Side-chain changes in a nanobody designed against a glutamine amidotransferase

The target, a glutamine amidotransferase from Alphaproteobacteria, is represented by this sequence: MFTLTISDKPIAITNADEEEARELLMSEDFKEDLKYLESEGAPIWDGFATLNVRPATEEEKAEFEGADFDDEEDEDDDEEDGPYIMFLVDVTDPDEADED

The starting binder is a nanobody with this sequence: EVQLVESGGGVVQPGRSLRLSCAASGFSISWYTMHWVRQAPGKGLEWIGNIYPGGRTDYNPSLKSLVTISRDDSTNTLYLQMNSLRAEDTAIYYCARELSYYTRSGNLDHSPMSWGKGTLVTVSS

Predicted complex (target, then binder):
């Protein structure tokens, strides 16, 4: 698993291989979303801070796997899923509900 | 560099079947939710269905018996099989990529979409 950091703060995790994780987490579409989506009242990424992709820590892996455990009742029916992106910080969509 | 190119459209007779293709480049289609959407002349967009990263599909209930979505990960290509075509199925057909995000509390309801150029299907007797 691989983690994107912004200024050494862990922001998002994916279960992709290193090459795929870098492509996914450093894609232009994802970067635009980091500038659009907010955490704690400000954009997740300001467009300048250093982005880095590194191997996930044990804590980050545990947080990712904890989010996946809701499917225990349907384990037999799992196809092999592709990689996911999970945010490790609280995320707010600024267009949600505050304005029509 | 993300690119989606639909193909397989054209003029077909009513009652026939047609398979559309969507060739993707710049990303792997197995990482994203992929959709098919169509727009008939003078009408709005109509959602046809999607395929999730795990391979599960959902369909517009009004079209469910007539369409099948599949993909080939080795060729990075999305497919739409359409059966028993009728004149009302005349439309431009688009494929689209959706990025799905998760948070610690579940799905995030933000889903940016990238669209292909579309392929025209004309059903005419």
């Amino acid at each position: 698993m691989f983690t994107l950091t912004i200024s050494d703060k862990p922001i998002a995790i994916t279960n992709a291989d290193e090459e795929e994780a870098r492509e996914l987490l450093m894609s232009e579409d994802f970067k635009e979303d980091l500038k659009y989506l907010e955490s704690e009242g400000a954009p997740i990424w300001d467009g300048f801070a250093t982005l880095n992709v590194r191997p996930a820590t044990e804590e980050e892996k545990a947080e990712f796997e904890g989010a996946d455990f809701d499917d225990e009742e349907d384990e037999d029916d799992d196809e092999e899923d592709g990689p996911y992106i999970m945010f490790l910080v609280d995320v707010t969509d600024p267009d949600e509900a505050d304005e029509d | 560099e993300v690119q989606l190119v639909e193909s397989g459209g054209g003029v077909v007779q009513p009652g026939r079947s047609l398979r559309l293709s969507c060739a993707a480049s710049g990303f792997s289609i197995s990482w994203y939710t992929m959709h098919w959407v169509r727009q008939a002349p003078g009408k709005g967009l109509e959602w046809i269905g999607n395929i999730y990263p795990g391979g599960r599909t959902d369909y517009n209930p009004s079209l469910k018996s007539l369409v099948t979505i599949s993909r080939d990960d080795s060729t990075n290509t999305l497919y739409l099989q359409m059966n028993s075509l009728r004149a009302e199925d005349t439309a431009i057909y688009y494929c689209a990529r959706e990025l799905s995000y998760y948070t610690r509390s579940g799905n995030l309801d933000h889903s940016p979409m990238s669209w292909g150029k579309g392929t025209l299907v004309t059903v005419s007797s």

The site on the target combines a hydrophobic strand, Ile85 to Phe87, with helical residues such as Leu24, Phe30, Tyr36 and Leu37. Among and around them lie many acidic side chains, including Glu20, Glu23, Asp29, Asp33, Glu63 and Asp90. All structures and outcomes described here are computed, and none has been measured. Numbering runs sequentially along each chain and follows no antibody scheme. Each mutant is made from, and compared with, the current lead, which is initially the starting nanobody.

1. Tyr32Phe/Gly55Pro ranks about level with the start and is not kept. In CDR1, Phe32 preserves the tyrosine's packing against target Leu24 and also reaches Pro83, suggesting that the ring matters more here than the hydroxyl. Binder position 55, in CDR2, makes no lasting contact as either residue.

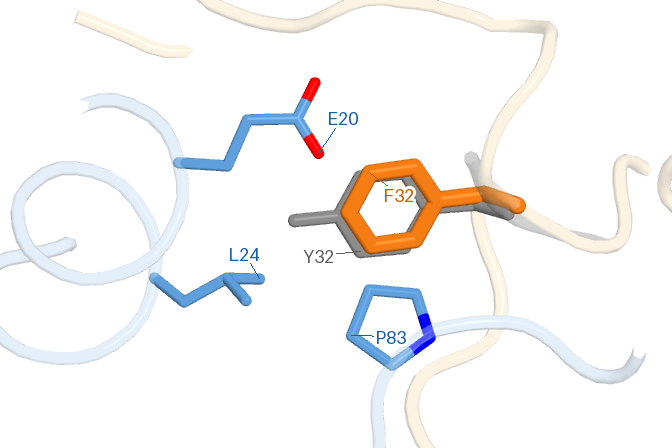
Tyr32Phe, with the old binder laid onto the new pose, shows the old side chain in gray, the new in orange and target Glu20, Leu24 and Pro83 in blue. Dashes in these pictures mark polar contacts in a single prediction; the discussion ignores those that don't recur across predictions.

2. Arg104Lys/Leu108Ile leaves the ranking essentially unchanged. In CDR3, Arg104 forms salt bridges with target Glu63 and Asp90 and a hydrogen bond to the Leu88 backbone, whereas lysine, lacking the broad guanidinium group, holds only Glu63. Ile108 trades target Leu37 for Phe87 while keeping Val91. Both conservative changes appear tolerated, but neither is adopted.

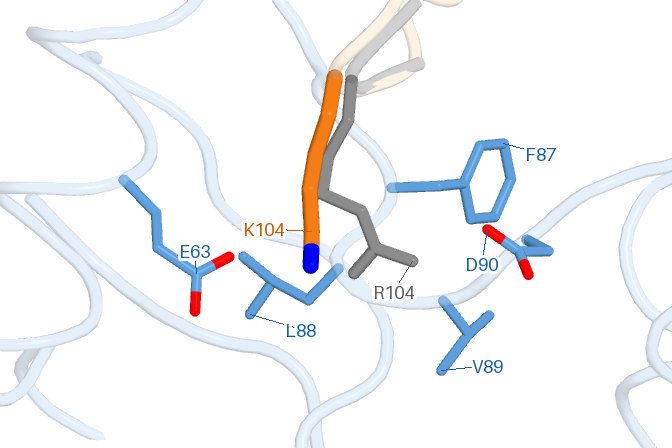
Arg104Lys is shown with target Glu63, Leu88 and Asp90.

3. Ser30Asp/Arg97Lys ranks much like the current lead, which stays. Lys97, at the base of CDR3, preserves the positive charge and the salt bridge to target Asp29, while binder position 30 has no steady contact before or after. Elsewhere, binder His110 loses its hydrogen bond to target Asp33 without evident net cost.

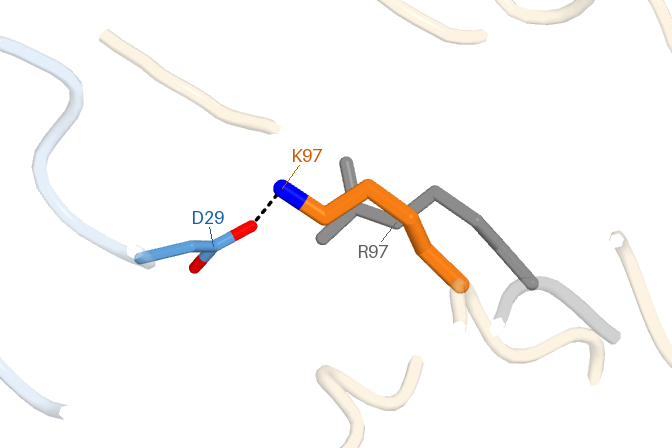
Arg97Lys is shown beside target Asp29.

4. Trp31His/Arg104Tyr/His110Arg ranks neither better nor worse and is set aside. His31 only grazes target Glu20 and Pro83, against which tryptophan packed. Tyr104 gives up the arginine's salt bridges but hydrogen-bonds to target Glu63, and Arg110 replaces a hydrogen bond to target Asp33 with a salt bridge. Gains and losses may cancel.

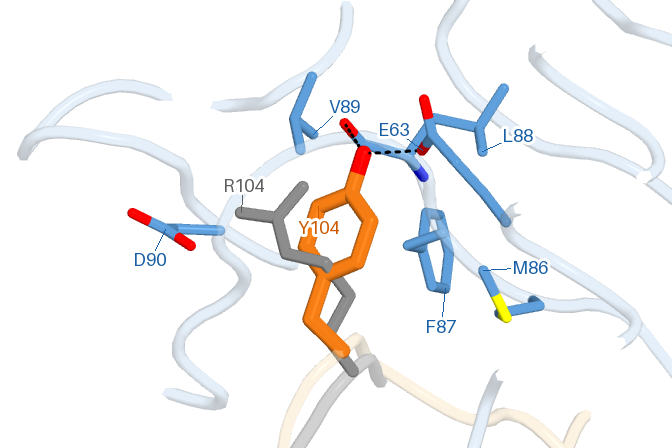
Arg104Tyr appears with target Glu63 and Met86 through Asp90.

5. Leu99Arg/Tyr101Leu ranks worse, and the mutant cannot be placed reliably on the target. In the current lead, Tyr101 of CDR3 lies against target Phe30, Leu37, Ile85 and Phe87 and hydrogen-bonds to Asp33. Leucine offers neither ring nor hydroxyl, while Arg99 would bring a charge near the hydrophobic target Ile85. Either change could be responsible.

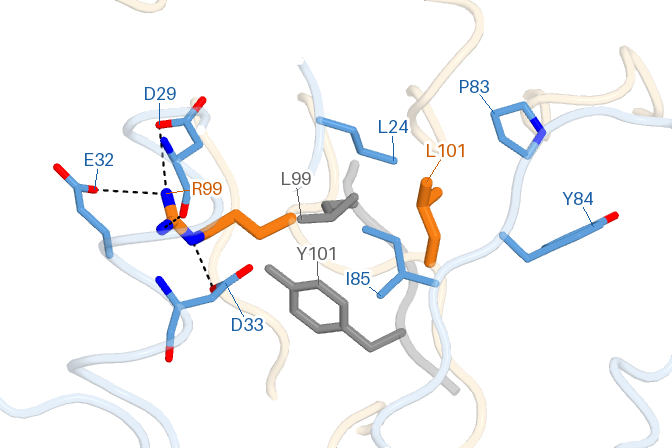
Tyr101Leu and Leu99Arg are shown with target Leu24, Asp29, Asp33 and Ile85.

6. Trp31His/Leu99Val ranks better and becomes the current lead. His31 hydrogen-bonds to target Glu20, where tryptophan merely packed, and still meets Pro83. Val99 settles against target Leu24 and Ile85, whereas leucine only brushed Ile85. Binder Tyr32 also gains packing on target Glu20 and Pro83, although binder Arg97 loses its bridge to target Asp29. A polar partner for the acid and a more compact hydrophobic side chain may both contribute.

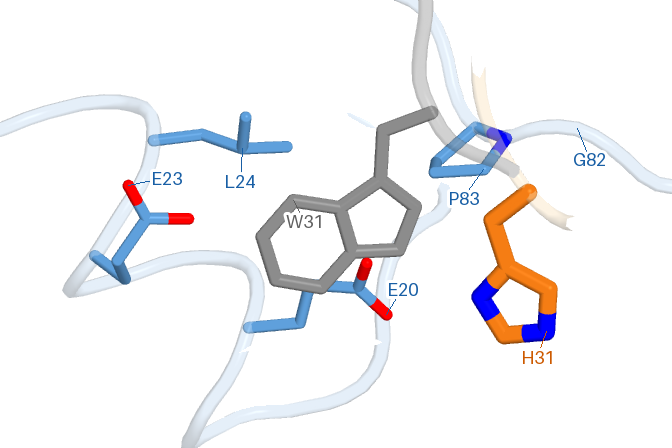
Trp31His is shown among target Glu20, Glu23, Leu24 and Pro83.

7. With Tyr32Lys/Val99Leu, the design ranks far worse. No dependable pose emerges, but the replaced Tyr32 and Val99 both covered target Leu24, and the tyrosine also hydrogen-bonded to target Glu20. Since the starting nanobody accommodates Leu99, loss of the aromatic ring is the likelier cause, even though lysine complements the site's charge.

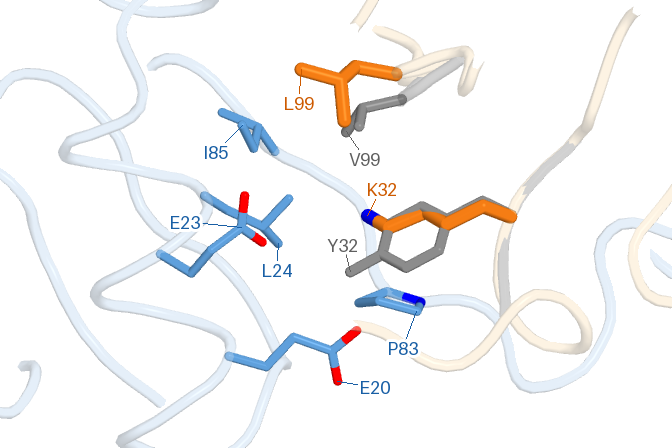
Tyr32Lys and Val99Leu are laid onto the earlier design's pose, with target Glu20, Leu24, Pro83 and Ile85.

8. Tyr32Asn/His110Met/Pro112Tyr ranks worse than the current lead. Tyr112 in CDR3 gains packing on target Leu24, Asp29 and Phe30 and a hydrogen bond to Ser27, where proline made almost no contact. However, Asn32 loses the tyrosine's hold on target Glu20 and Leu24, and Met110 loses the hydrogen bond to target Asp33. These losses plausibly outweigh the gain.

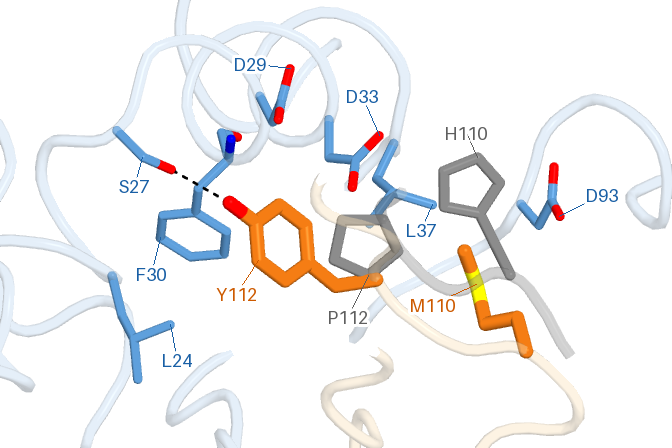
His110Met and Pro112Tyr appear with target Leu24, Ser27, Asp29, Phe30, Asp33 and Leu37.

9. Gly54Glu/Arg97Lys/Tyr102Asp ranks far worse and yields no trustworthy complex. In the current lead, Tyr102 pairs its backbone with target Ile85 and Phe87 and rests its ring on Phe69, Tyr84 and Met86, while binder Gly54 lies close to target Glu80. The mutant removes that ring and adds two carboxylates facing an acidic surface, so lost packing and repulsion are both likely.

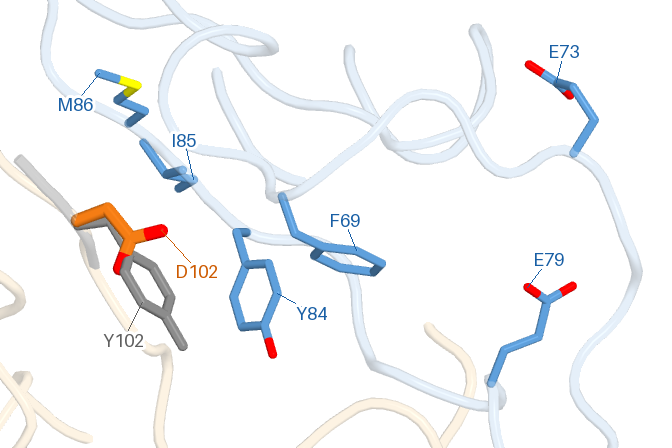
Tyr102Asp is shown with target Phe69, Glu73, Glu79, Tyr84 and Met86.

10. Arg97Lys/Ser114Leu also ranks far worse, with its placement uncertain. Before the change, Arg97 forms a salt bridge with target Glu23 and Ser114 hydrogen-bonds to target Asp29. Lys97 is tolerated in mutant 3, which casts suspicion on a bulky, nonpolar leucine beside the aspartate. However, Arg97 has a different partner in that earlier background, so lysine is not cleared.

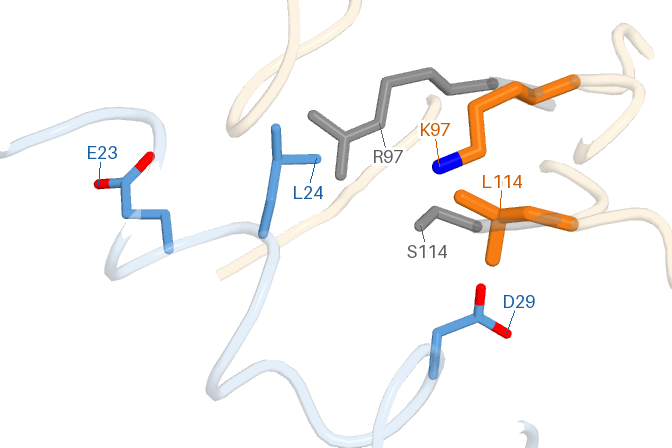
Arg97Lys and Ser114Leu are shown with target Glu23, Leu24 and Asp29.

11. Val99Ile/Tyr102Arg roughly ties with the current lead and does not replace it. Arg102 retains the backbone pairing and the packing on target Tyr84 and Met86, and adds a salt bridge to Glu72. Ile99 keeps target Leu24 but loses Ile85. A long, positive side chain thus seems able to stand in for the ring at 102.

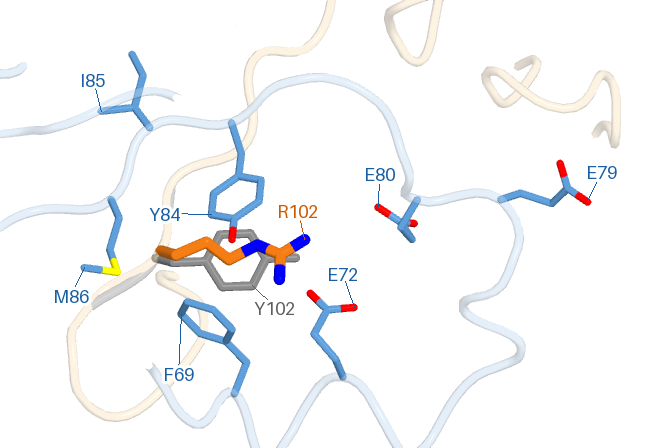
Tyr102Arg appears with target Phe69, Glu72, Tyr84 and Met86.

12. Arg56Lys/Ser100His/Leu108Val makes little difference to the ranking and is not retained. Lys56 loses the arginine's contact with target Asp78, and the shorter Val108 no longer holds target Phe87 and Val91, suggesting that these contacts are secondary. His100 keeps the serine's main-chain hydrogen bond to target Ile85, which needs no particular side chain.

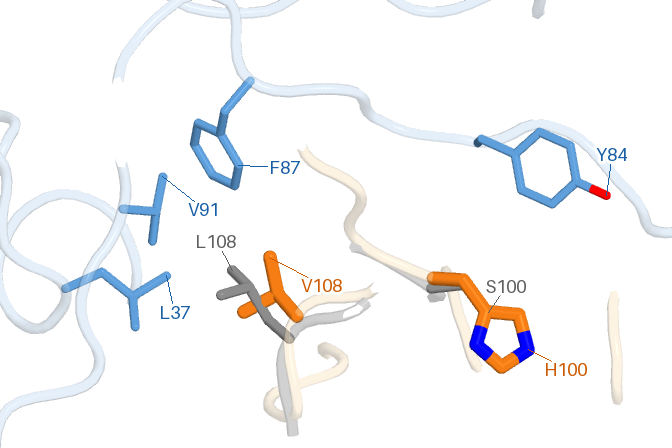
Ser100His and Leu108Val are shown with target Leu37, Tyr84, Phe87 and Val91.

13. His31Phe/Thr103Val ranks worse. Phe31 lies against target Leu24 and Pro83 but cannot supply the histidine's hydrogen bond to Glu20. Val103 meets target Val91 just as threonine did. The lost polar contact is the more visible explanation, although a cost at binder position 103 cannot be excluded.

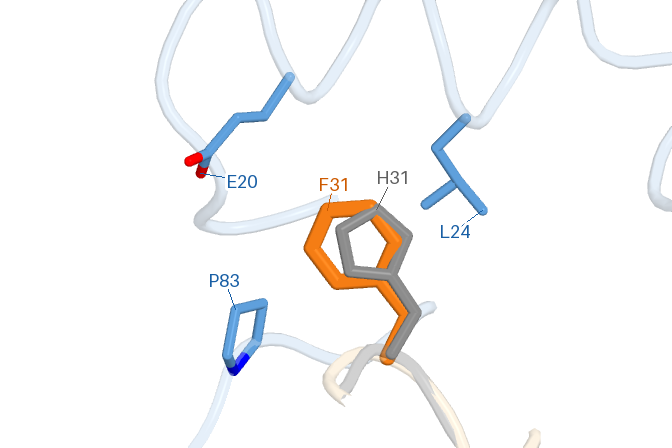
His31Phe is shown with target Glu20, Leu24 and Pro83, the old binder laid onto the new pose.

14. His31Ser/Pro112Met ranks far better and takes over as the current lead. Where proline scarcely reached target Asp33, Met112 packs against Asp29 and Phe30, its flexible, nonpolar chain being well suited to an aromatic neighbour. Ser31 gives up the hydrogen bond to target Glu20 and makes only glancing contact. Methionine is therefore the more plausible source of the gain, though it is not tested alone.

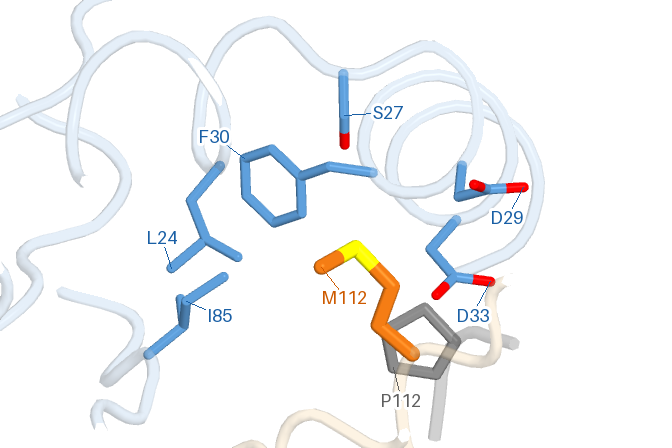
Pro112Met appears with target Leu24, Asp29, Phe30 and Asp33.

15. The Phe27Arg/Tyr32His mutant ranks worse. Arg27 in CDR1 gains a salt bridge to target Glu19, and His32 keeps the hydrogen bond to target Glu20. Yet target Leu24 loses its packing with both binder residue 32 and binder Val99. The added charge pair apparently does not compensate for uncovering this hydrophobic spot.

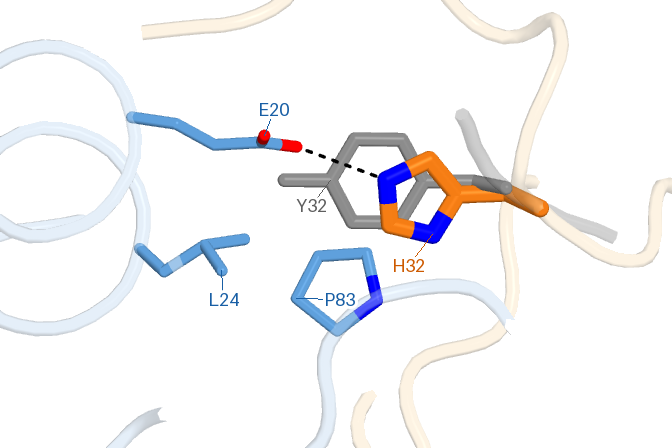
Tyr32His is shown beside target Glu20, Leu24 and Pro83.

16. Ser31Val/Arg56Trp/Arg104Tyr likewise ranks worse. Val31 gains packing on target Pro83, but Trp56 forfeits a salt bridge to target Glu80, and Tyr104 loses those to target Glu63 and Asp90. Tyr104 is tolerated in mutant 4, where it still reaches Glu63 and an arginine is added elsewhere, so removing two positive charges together may be what matters here.

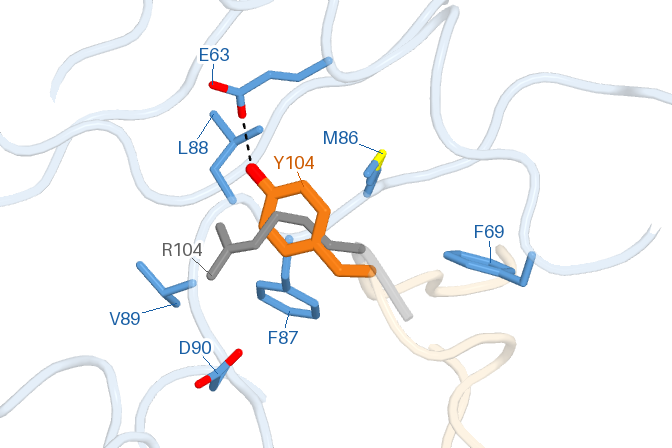
Arg104Tyr is shown with target Glu63, Met86, Phe87 and Asp90.

17. Ser31His/Ser105Asn/Asn107Pro ranks better, and all three changes pass into the current lead. His31 restores the hydrogen bond to target Glu20, which now also bonds to the backbone of binder Ser28. In CDR3, Asn105 only skims target Asp68, and position 107 still has no steady contact. Proline might stiffen the loop, but the contacts cannot show this.

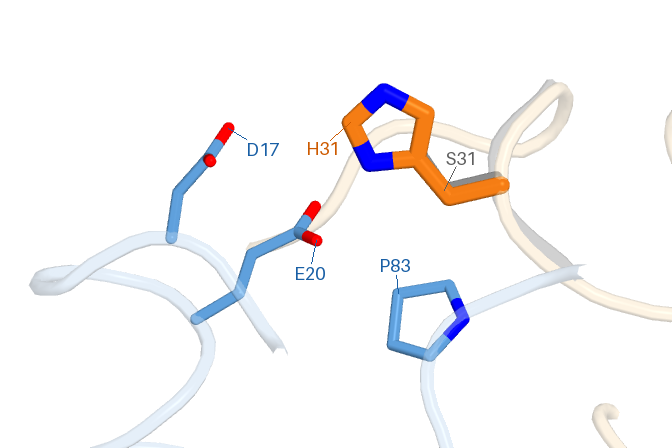
Ser31His appears with target Asp17, Glu20 and Pro83.

18. Ser28Phe/Pro107Ile/His110Tyr ranks about the same, leaving the current lead in place. Tyr110 reproduces the histidine's hydrogen bond to target Asp33 and its packing on Tyr36 and Leu37, so either polar ring seems to serve. Phe28 loses the backbone bond to target Glu20, and Ile107, like proline, forms no stable contact.

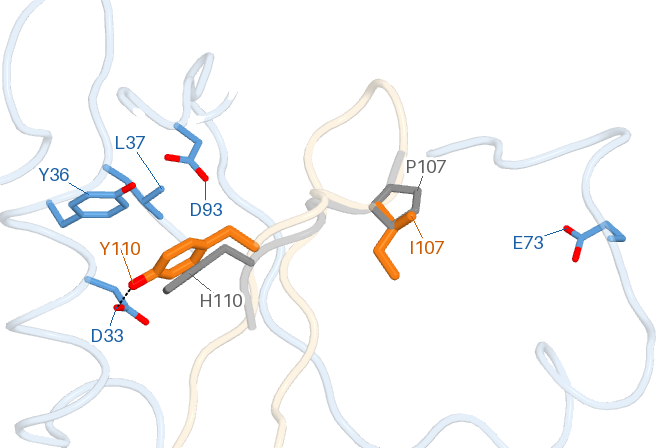
His110Tyr and Pro107Ile are shown with target Asp33, Tyr36, Leu37, Glu73 and Asp93.

The best design overall is mutant 17, which differs from the start by Trp31His/Leu99Val/Ser105Asn/Asn107Pro/Pro112Met. It ranks far better than the starting nanobody, and its interface is predicted with confidence.

Its sequence is: EVQLVESGGGVVQPGRSLRLSCAASGFSISHYTMHWVRQAPGKGLEWIGNIYPGGRTDYNPSLKSLVTISRDDSTNTLYLQMNSLRAEDTAIYYCAREVSYYTRNGPLDHSMMSWGKGTLVTVSS

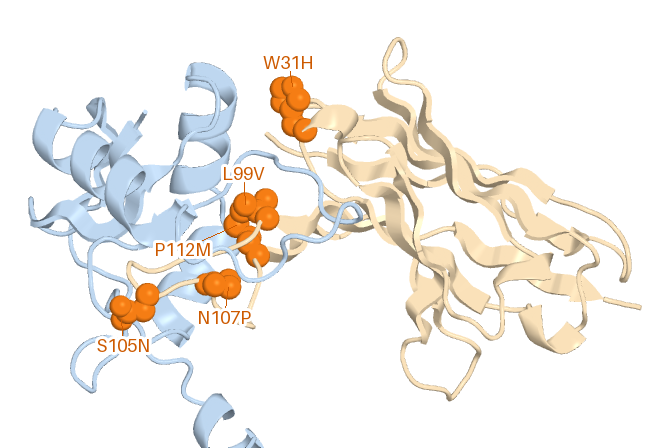
The whole final complex is shown with the target in pale blue, the binder in pale orange and the side chains that differ from the start as orange spheres.

The predictions favor a binder whose CDR3 pairs with the target strand at Ile85 and Phe87, through the backbone of binder residues 100 and 102, and covers the adjoining hydrophobic surface. Binder Tyr101 supplies a ring between strand and helix and a hydroxyl for target Asp33. Position 102 accepts tyrosine or arginine, both long enough to lie across target Tyr84 and Met86. The best-ranked designs also place a compact valine at 99 against target Leu24 and Ile85, and methionine at 112 against target Asp29 and Phe30.

Around this core, the favored side chains answer the target's acids. In the binder, His31 and Tyr32 hydrogen-bond to target Glu20, histidine or tyrosine at 110 to target Asp33, and Ser114 to target Asp29. Binder position 32 also appears to need a ring large enough to reach target Leu24. Arginines at binder positions 56, 97 and 104 provide salt bridges, and each gives way to lysine without net cost in at least one background.

Because the changes always come in combination, individual assignments remain inferences. With that caution, the predictions argue against removing the large rings at binder positions 32 and 101, placing nonpolar side chains at 31 or 114, introducing acids at 54 and 102, or stripping several positive charges at once from the face that meets this acidic site.